Designing an antibody Fv against a glycogen debranching N-terminal domain-containing protein

The target is a glycogen debranching N-terminal domain-containing protein from Hyphomicrobiales, and the sequence used may be just one domain of it.

Target sequence: MSFKVPVGPAQIVIHGGQTILMSKLTGQIDYPSDKGLYFRDTRLLSAWAVYANGEPWDLLNGGAVSYDVARIFLINRAFATEDGAVPAQTLGLVLGRVIDGGMHEDLDITNYGLKPVRFNLEIALRCDFADIFEVEADHIVRRGHIGAR

The site is mostly loops, mixing small residues and exposed backbone with several acidic side chains. The binder is an antibody Fv with a heavy chain (HC) and a light chain (LC), each numbered sequentially.

Starting design: VH: DVQLQESGPSLVKPSQTLSLTCSVTGDSVTRYLWSWIRKFPGNRLEYMGFVSSSGKIYYNPSLKSRISITRDTSKNQYYLDLNSVTTEDTATYYCANYTFQYWGQGTLVTVSA VL: DIVLTQSPATLSVTPGNSVSLSCRASQSIYEALHWYQQKSHESPRLLIKYATERLSGIPSRFSGSGSGTDFTLSINSVETEDFGMYFCQQLYQNPFTFGGGTKLEIK

Predicted starting complex, target first:
């Protein structure tokens, strides 16, 4: 019998200076949650999600490469296009994230299939500038957006 | 959630234009693609065409000279025009979203003198 | 055009028995196949997307299998509300054609 020690929360954390980015292992940031892009005690980015024609991406692998750099490897689910469905596992998406005075993110797409693909890469994001105590209470002050428990 | 509703006349005379409207709530007709499908007597389904987010239009080649699909983003509607109809165009007409999960209720259009 | 051939055209079954419906494509469409149920005076209801993915709210007695050219919709322990027409649709290339349908009726 082998024992598996649980690893801490399933998330990716990178930081630099007074900037911290916390996301799910998929690189996504669901709202509402305590994840996001923080500067000092203020959350700047409270939601971040990527889609291919409305379908989410699946995680292959990913995590922090260093304290300030993350790489996340995603692969597509089957999704519809005007030229027909793109089968699952045809496209790769690599998120490269770097904290350096702010956050830089590169999105690299690779088509492993045999035919050209046209689709919308969609990013949904939300900025609400809540401070960290408001986020931990799962409650946003009404200056920008209201979260209710 | 997404809802689609077809509207238009239920009776059209031969040689006239069949014109239908699909009204969409819960999503924008500017996203992805929006389809028209028809079902003939005898349970045969035919994919007619779509309008997409890029503004690209697709028509089934079997209908290409007679079919027009357009949209009005301010009303969140898209439209089907089928010209020069015959009794063979009698069918139930459906609109459907890009995932084909949401369909309208269907509208029976009869082509008869 | 990609032709989808559904068989049998009519399938008579006693409630409680299990059935399998076939859809065959004239060329490979990978997993780009949807299965629908349509009852009288209703719009098509999407059951299975992309050959195997059952939609939320669809009873677990429905399942899809296959890829490439040969696809199967299985209904385990048919219930009386399952009678009606079943269609497949390919989404691999335009036009997104439908099969001719299988009528599931009470024996």
């Amino acid at each position: 019998m082998s024992f598996k020690v649980p690893v801490g929360p399933a998330q990716i954390v990178i930081h630099g200076g007074q900037t911290i980015l916390m996301s799910k292992l998929t690189g996504q940031i669901d709202y509402p949650s305590d994840k996001g892009l923080y500067f000092r005690d203020t959350r700047l980015l409270s939601a971040w999600a990527v889609y291919a024609n409305g379908e989410p991406w699946d995680l292959l692998n990913g995590g922090a490469v260093s304290y300030d750099v993350a790489r996340i490897f995603l692969i597509n689910r089957a999704f519809a296009t005007e030229d027909g469905a793109v089968p699952a596992q045809t496209l790769g998406l690599v998120l490269g994230r770097v904290i350096d005075g702010g956050m830089h993110e590169d999105l690299d797409i690779t088509n492993y299939g045999l035919k050209p693909v046209r689709f919308n890469l969609e990013i949904a994001l939300r900025c609400d500038f809540a401070d960290i105590f408001e986020v931990e209470a799962d409650h946003i002050v009404r200056r920008g957006h209201i979260g209710a428990r | 959630d997404v809802q689609l509703q077809e509207s238009g006349p239920s009776l059209v005379k031969p040689s006239q234009t069949l014109s239908l409207t699909c009204s969409v709530t819960g999503d924008s007709v500017t996203r992805y693609l929006w389809s028209w499908i028809r079902k003939f007597p005898g349970n045969r389904l035919e994919y007619m065409g779509f309008v997409s987010s890029s503004g690209k239009i697709y028509y089934n080649p079997s209908l290409k000279s007679r079919i027009s699909i357009t949209r009005d983003t301010s009303k969140n509607q898209y439209y089907l025009d089928l010209n020069s109809v015959t009794t063979e165009d009698t069918a139930t007409y459906y609109c459907a979203n890009y995932t084909f999960q949401y369909w309208g209720q269907g509208t029976l259009v009869t082509v008869s003198a | 055009d990609i032709v989808l051939t559904q068989s049998p055209a009519t399938l008579s079954v006693t409630p409680g028995n299990s059935v399998s419906l076939s859809c065959r494509a004239s060329q490979s469409i990978y997993e780009a196949l949807h299965w629908y149920q349509q009852k009288s005076h209703e719009s098509p209801r999407l059951l299975i997307k992309y050959a195997t993915e059952r939609l939320s709210g669809i009873p677990s007695r429905f399942s899809g299998s296959g890829s490439g050219t040969d696809f199967t919709l299985s209904i385990n322990s048919v219930e009386t509300e399952d009678f009606g027409m079943y269609f497949c649709q390919q989404l691999y290339q335009n036009p997104f054609t439908f099969g001719g349908g299988t009528k599931l009726e009470i024996k």

Residues labelled HC or LC belong to the binder, and all others to the target. The site centres on the loop from A78 to A88, flanked by N53 to E55 and by K115, R118, N120 and the strand residue E122. Every structure and outcome here is computed, not measured.

Round 1. The changes are HC F50Y and LC Y30M. HC F50, in CDR-H2, rests against E82, and LC Y30, in CDR-L1, lies on P87. Should both be adopted, the target is predicted to be held far more weakly. The variant has no reliable pose. An added hydroxyl may crowd E82, or methionine may cover proline less well than a flat ring does.

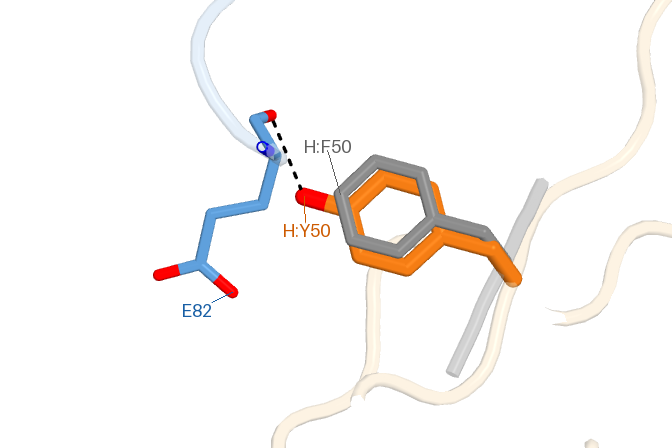
HC F50Y beside E82, with the old side chain gray, the new one orange and target residues blue. Here and below, any dashes link polar atoms that lie close in one sampled model; some don't hold up in repeat predictions, and the text doesn't count them.

Round 2. Next come HC Y32E and HC Y98W. HC Y32, in CDR-H1, packs against N53, G54 and E122, hydrogen bonding to E122 and the G54 backbone. HC Y98, in CDR-H3, grazes N53 and A80. Predicted status of the pair: affinity diminished versus the running best. No dependable pose emerges. Glutamate would bring negative charge up to E122, a plausible penalty, though the bulkier tryptophan may contribute.

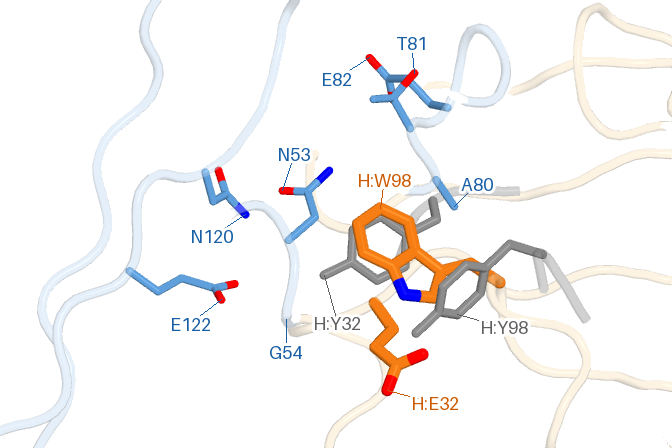
HC Y98W and HC Y32E near N53, G54, A80 and E122.

Round 3. HC L33I is paired with LC Y50G. HC L33, in CDR-H1, brushes T81 and E82, while LC Y50, in CDR-L2, packs against A78 and F79 and hydrogen bonds to the A80 backbone. The resulting complex is predicted to be much looser than with the running best. Its geometry is uncertain, but glycine can supply neither the ring nor the hydroxyl, making it the likelier culprit.

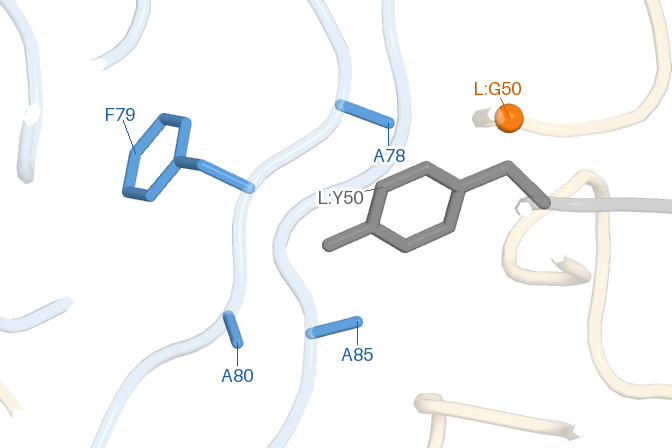
LC Y50G beside A78, F79, A80 and A85.

Round 4. HC Y32G replaces the tyrosine that bridges G54 and E122, and LC Y92D replaces a CDR-L3 ring resting on K115. Given these changes, the variant is expected to fall far short of the running best in binding the target. It cannot be placed with confidence. Aspartate might in principle pair with K115, but the loss of aromatic surface on both chains probably outweighs any such benefit.

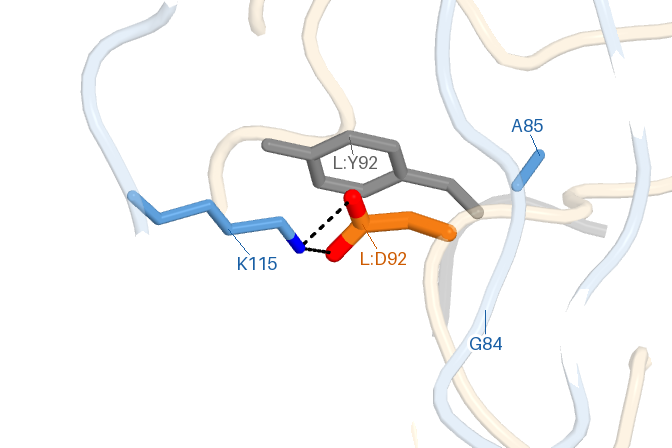
LC Y92D near G84, A85 and K115.

Round 5. HC Y32W and LC Y50W exchange the tyrosines that hydrogen bond to G54 and E122, and to A80, respectively. The binder bearing them is predicted to stick to the target better than the running best, and takes its place. HC W32 packs against N53 and G54, and LC W50 spreads over A78, F79, A80 and A85, both without the old hydrogen bonds. LC E31 gains contact with A78, while LC Y92 eases off K115. Broader packing may compensate for the lost bonds, but neither change can be credited alone.

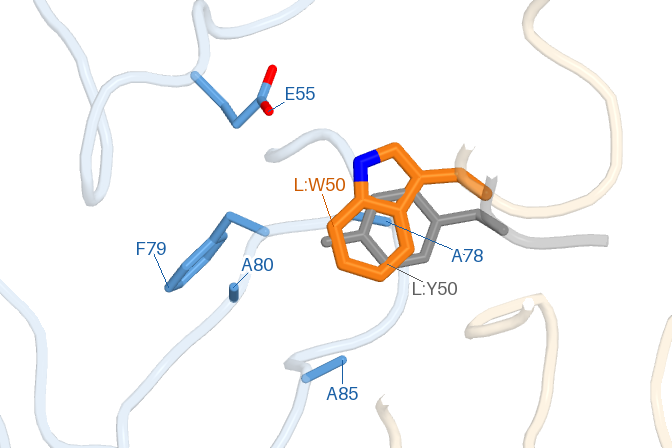
LC Y50W among E55, A78, F79, A80 and A85.

Round 6. LC Y92D and LC N94L both lie in CDR-L3. LC Y92 now only skims D83, G84, A85, P87 and K115, and LC N94 hydrogen bonds to the E82 backbone. Should these be adopted, the target is expected to be held much more weakly. No trustworthy pose is found. Leucine's side chain cannot hydrogen bond, and aspartate adds negative charge near D83, so either could be responsible.

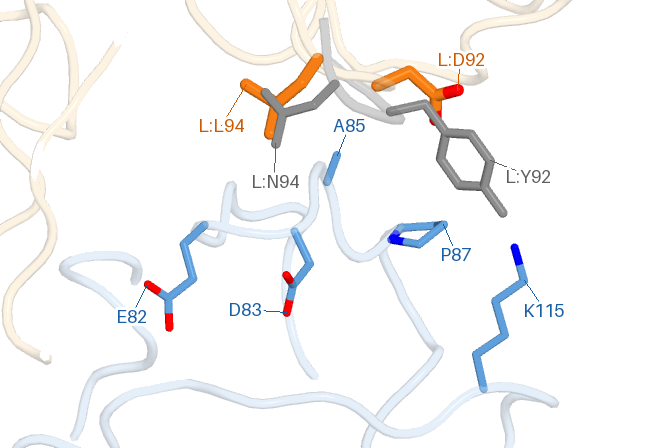
LC Y92D and LC N94L near E82, D83, A85, P87 and K115.

Round 7. HC F50R and LC F96I replace phenylalanines that press on E82 and G84, respectively. Computed status of the pair: affinity greatly diminished versus the running best. The binding mode is unresolved. Arginine looks like a natural partner for E82, but the tip of this loop may need flat surfaces to lie against more than it needs another charge.

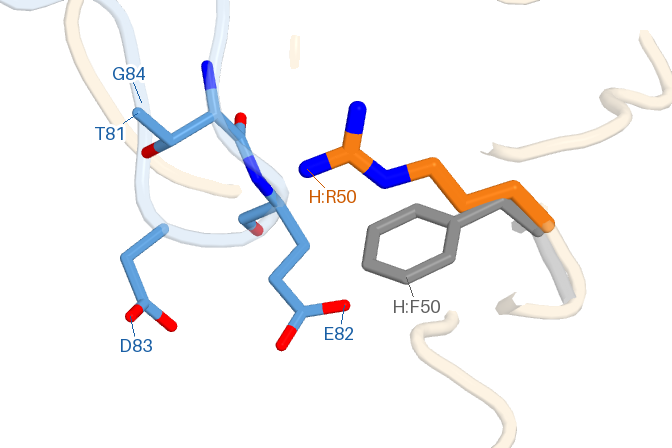
HC F50R, laid onto the earlier design's pose, beside T81, E82, D83 and G84.

Round 8. The changes are HC L33F, where leucine now packs against E82, and LC Y30S, where tyrosine covers P87. The complex with this variant is modelled as far looser than with the running best. There is no credible pose to inspect. Serine is probably too small to cover the proline, although this round alone cannot separate the two changes.

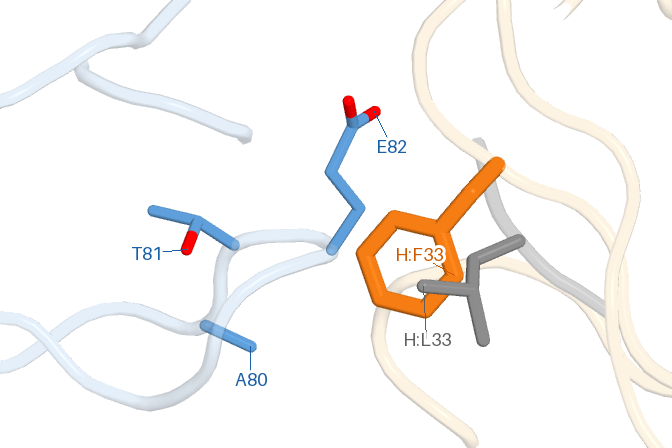
HC L33F beside A80, T81 and E82.

Round 9. HC R31L and HC K56L remove positive charges. HC R31, in CDR-H1, just reaches E122. HC K56, in CDR-H2, packs against E82 and now forms a salt bridge with D83, while sitting close to the like-charged R118. Given both leucines, the variant is expected to fall short of the running best. HC L31 makes no lasting contact, and HC L56 keeps only the E82 packing. Attraction to the acidic residues seems to be worth more than relief from R118.

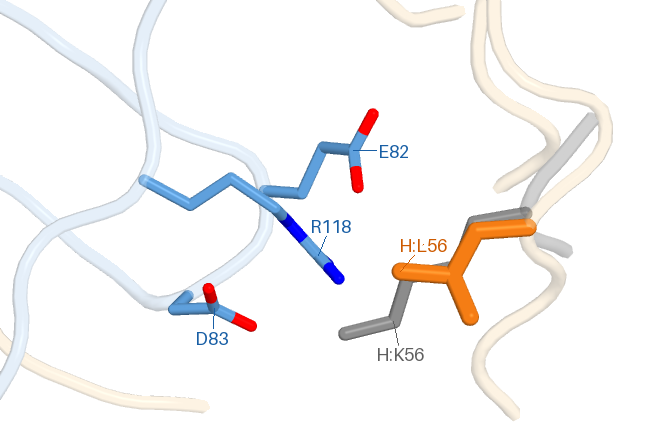
HC K56L near E82, D83 and R118.

Round 10. HC L33F, at the leucine against E82, is now combined with LC W50Y, at the tryptophan covering A78, F79, A80 and A85. This binder is predicted to stick better than the running best, and both changes carry forward. HC F33 packs against T81 as well as E82, and LC Y50 restores the hydrogen bond to the A80 backbone. HC Y98 gains a bond to the N53 backbone, while HC S54 loses one to E82. Fuller contact with the loop may explain the gain. Since phenylalanine is accepted here, LC Y30S becomes the main suspect in round 8.

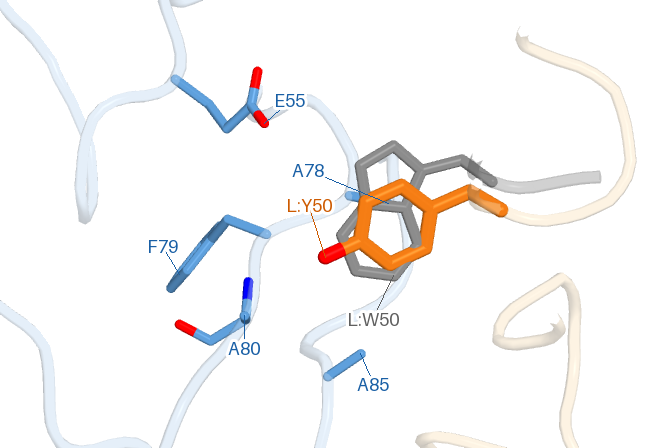
LC W50Y among E55, A78, F79, A80 and A85.

Round 11. HC R31H alters an arginine that now forms a salt bridge with E122, and LC Y30F removes the hydroxyl from the ring on P87. Should both be adopted, the computed hold on the target weakens. LC F30 still covers P87, but HC H31 hardly reaches E122, and HC Y98 loses its bond to N53. Histidine is shorter and mostly neutral, so the missing salt bridge is a likely cause.

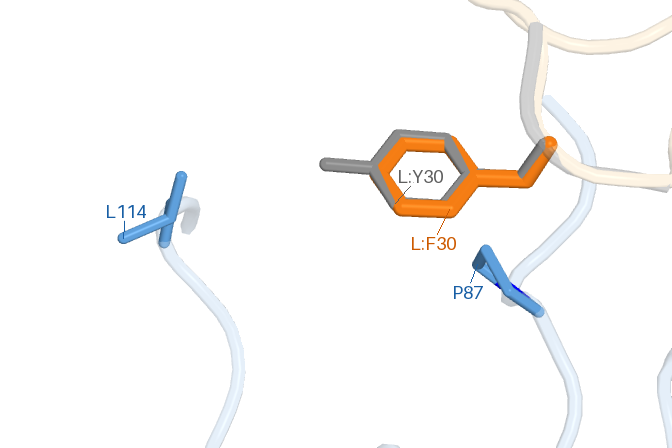
LC Y30F beside P87 and L114.

Round 12. HC F33V is tried with LC Y92F. HC F33 packs against T81 and E82, whereas LC Y92 lightly touches D83, G84, A85 and K115. Predicted status of the pair: affinity sharply diminished versus the running best. LC F92 remains peripheral, and HC V33 retains only the E82 packing. The HC R31 salt bridge and the HC Y98 bond to N53 also disappear, suggesting that the larger ring helps seat its neighbours.

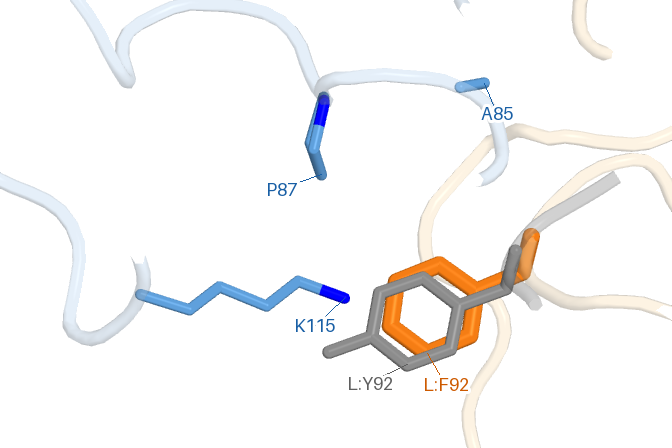
LC Y92F near A85, P87 and K115.

Round 13. HC F33V, at the ring on T81 and E82, is joined by LC Q93L, at a CDR-L3 glutamine that grazes D83 and G84. The complex is predicted to be much looser than with the running best. LC L93 merely brushes K115, to which LC Y92 gains a backbone hydrogen bond. HC V33 repeats the losses of round 12, and HC W32 also loses its packing on E122. The same pattern with different partner changes points to the valine.

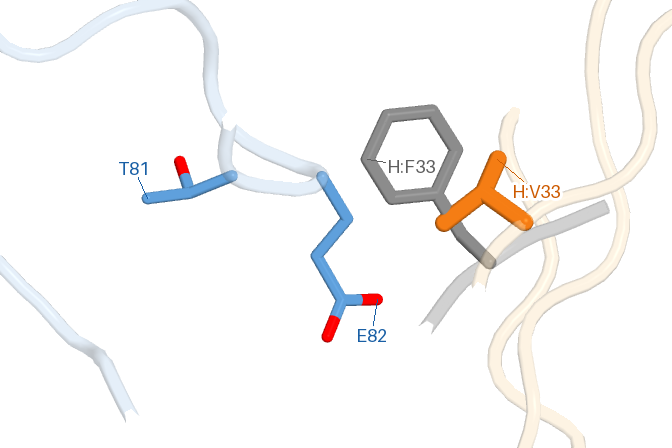
HC F33V beside T81 and E82.

Round 14. The changes are HC W32Y and HC T99N. HC W32 currently packs against N53 and E122, and HC T99, in CDR-H3, has no consistent target contact. Given this pair, the variant is expected to surpass the running best, and it takes over. HC Y32 packs against N53, N120 and E122 and regains its hydrogen bonds to E122 and the G54 backbone. HC N99 lightly touches E55 and A80. The restored bonds are an appealing explanation, but tryptophan was part of a gain in round 5, so context or the asparagine may matter too.

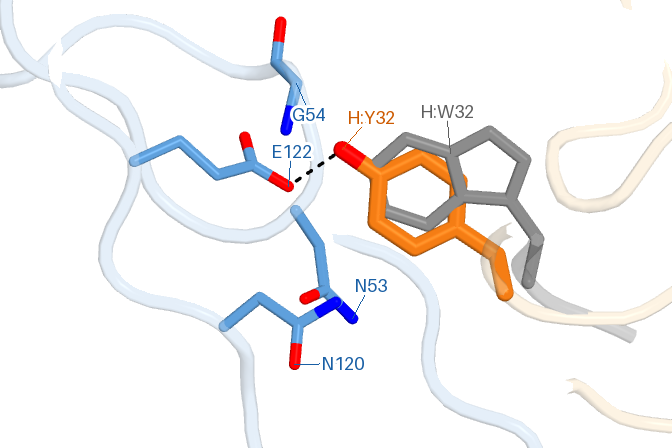
HC W32Y among N53, G54, N120 and E122.

Round 15. HC Y98H accompanies LC Y50D. HC Y98 packs against N53 and A80 and bonds to the N53 backbone, while LC Y50 lies on A78 and F79 and bonds to the A80 backbone. The binder bearing both is predicted to stick far worse than the running best. HC H98 keeps its hydrogen bond but not its packing, and LC D50 packs only against A78. LC Y92 gains contact with K115, but HC S52 and HC K56 lose their hold on E82. Smaller side chains probably leave the loop poorly supported, and aspartate may also be repelled by E55.

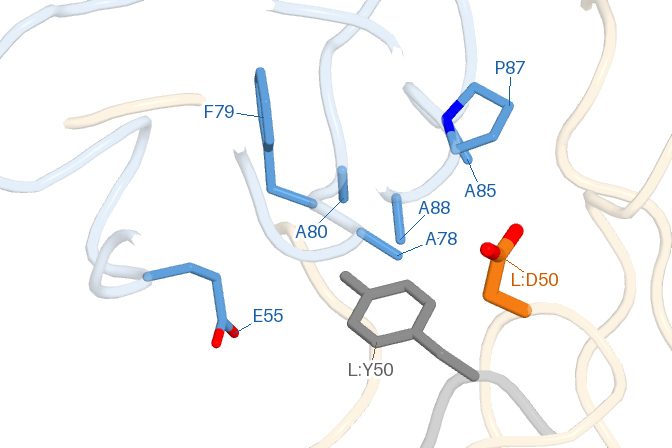
LC Y50D near E55, A78, F79, A80 and A85.

The best design overall comes from round 14. It is predicted to bind far better than the start, with moderate confidence in the modelled interface. Because both tryptophans revert to tyrosine, it differs from the start only by HC L33F and HC T99N.

Final design: VH: DVQLQESGPSLVKPSQTLSLTCSVTGDSVTRYFWSWIRKFPGNRLEYMGFVSSSGKIYYNPSLKSRISITRDTSKNQYYLDLNSVTTEDTATYYCANYNFQYWGQGTLVTVSA VL: DIVLTQSPATLSVTPGNSVSLSCRASQSIYEALHWYQQKSHESPRLLIKYATERLSGIPSRFSGSGSGTDFTLSINSVETEDFGMYFCQQLYQNPFTFGGGTKLEIK

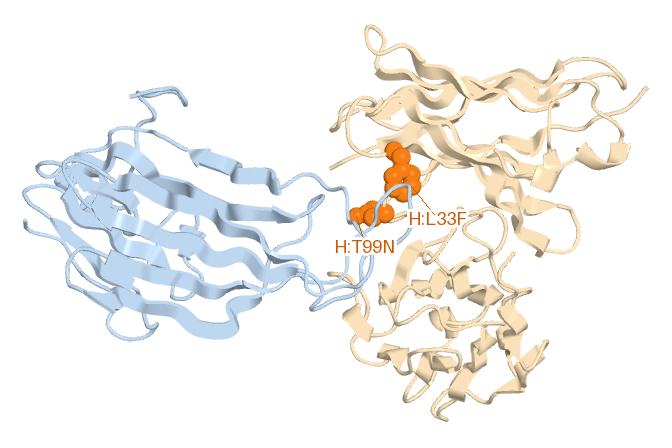
The whole final complex, with the target pale blue, the binder pale orange and side chains that differ from the start as orange spheres.

What does this target want? The predictions favor aromatic side chains around its central loop: HC F33 and HC F50 at E82, LC F96 on G84, LC Y30 on P87 and HC Y98 against N53 and A80. HC 32 and LC 50 accept large rings, with tyrosine adding hydrogen bonds to G54 and E122 from the former and to A80 from the latter.

They also favor keeping polar partners: HC S52 and HC S54 for the E82 side chain, and LC N94, LC L91 and LC E31 for the backbone of E82, A85 and A88. Positive charge suits the acidic edges, where HC R31 meets E122, HC K56 meets D83 and the framework residue LC K49 meets E55.

The changes to avoid, as far as paired changes can show, are shrinking the interface rings, neutralizing HC 31 or HC 56, and placing acids at HC 32, LC 50 or LC 92.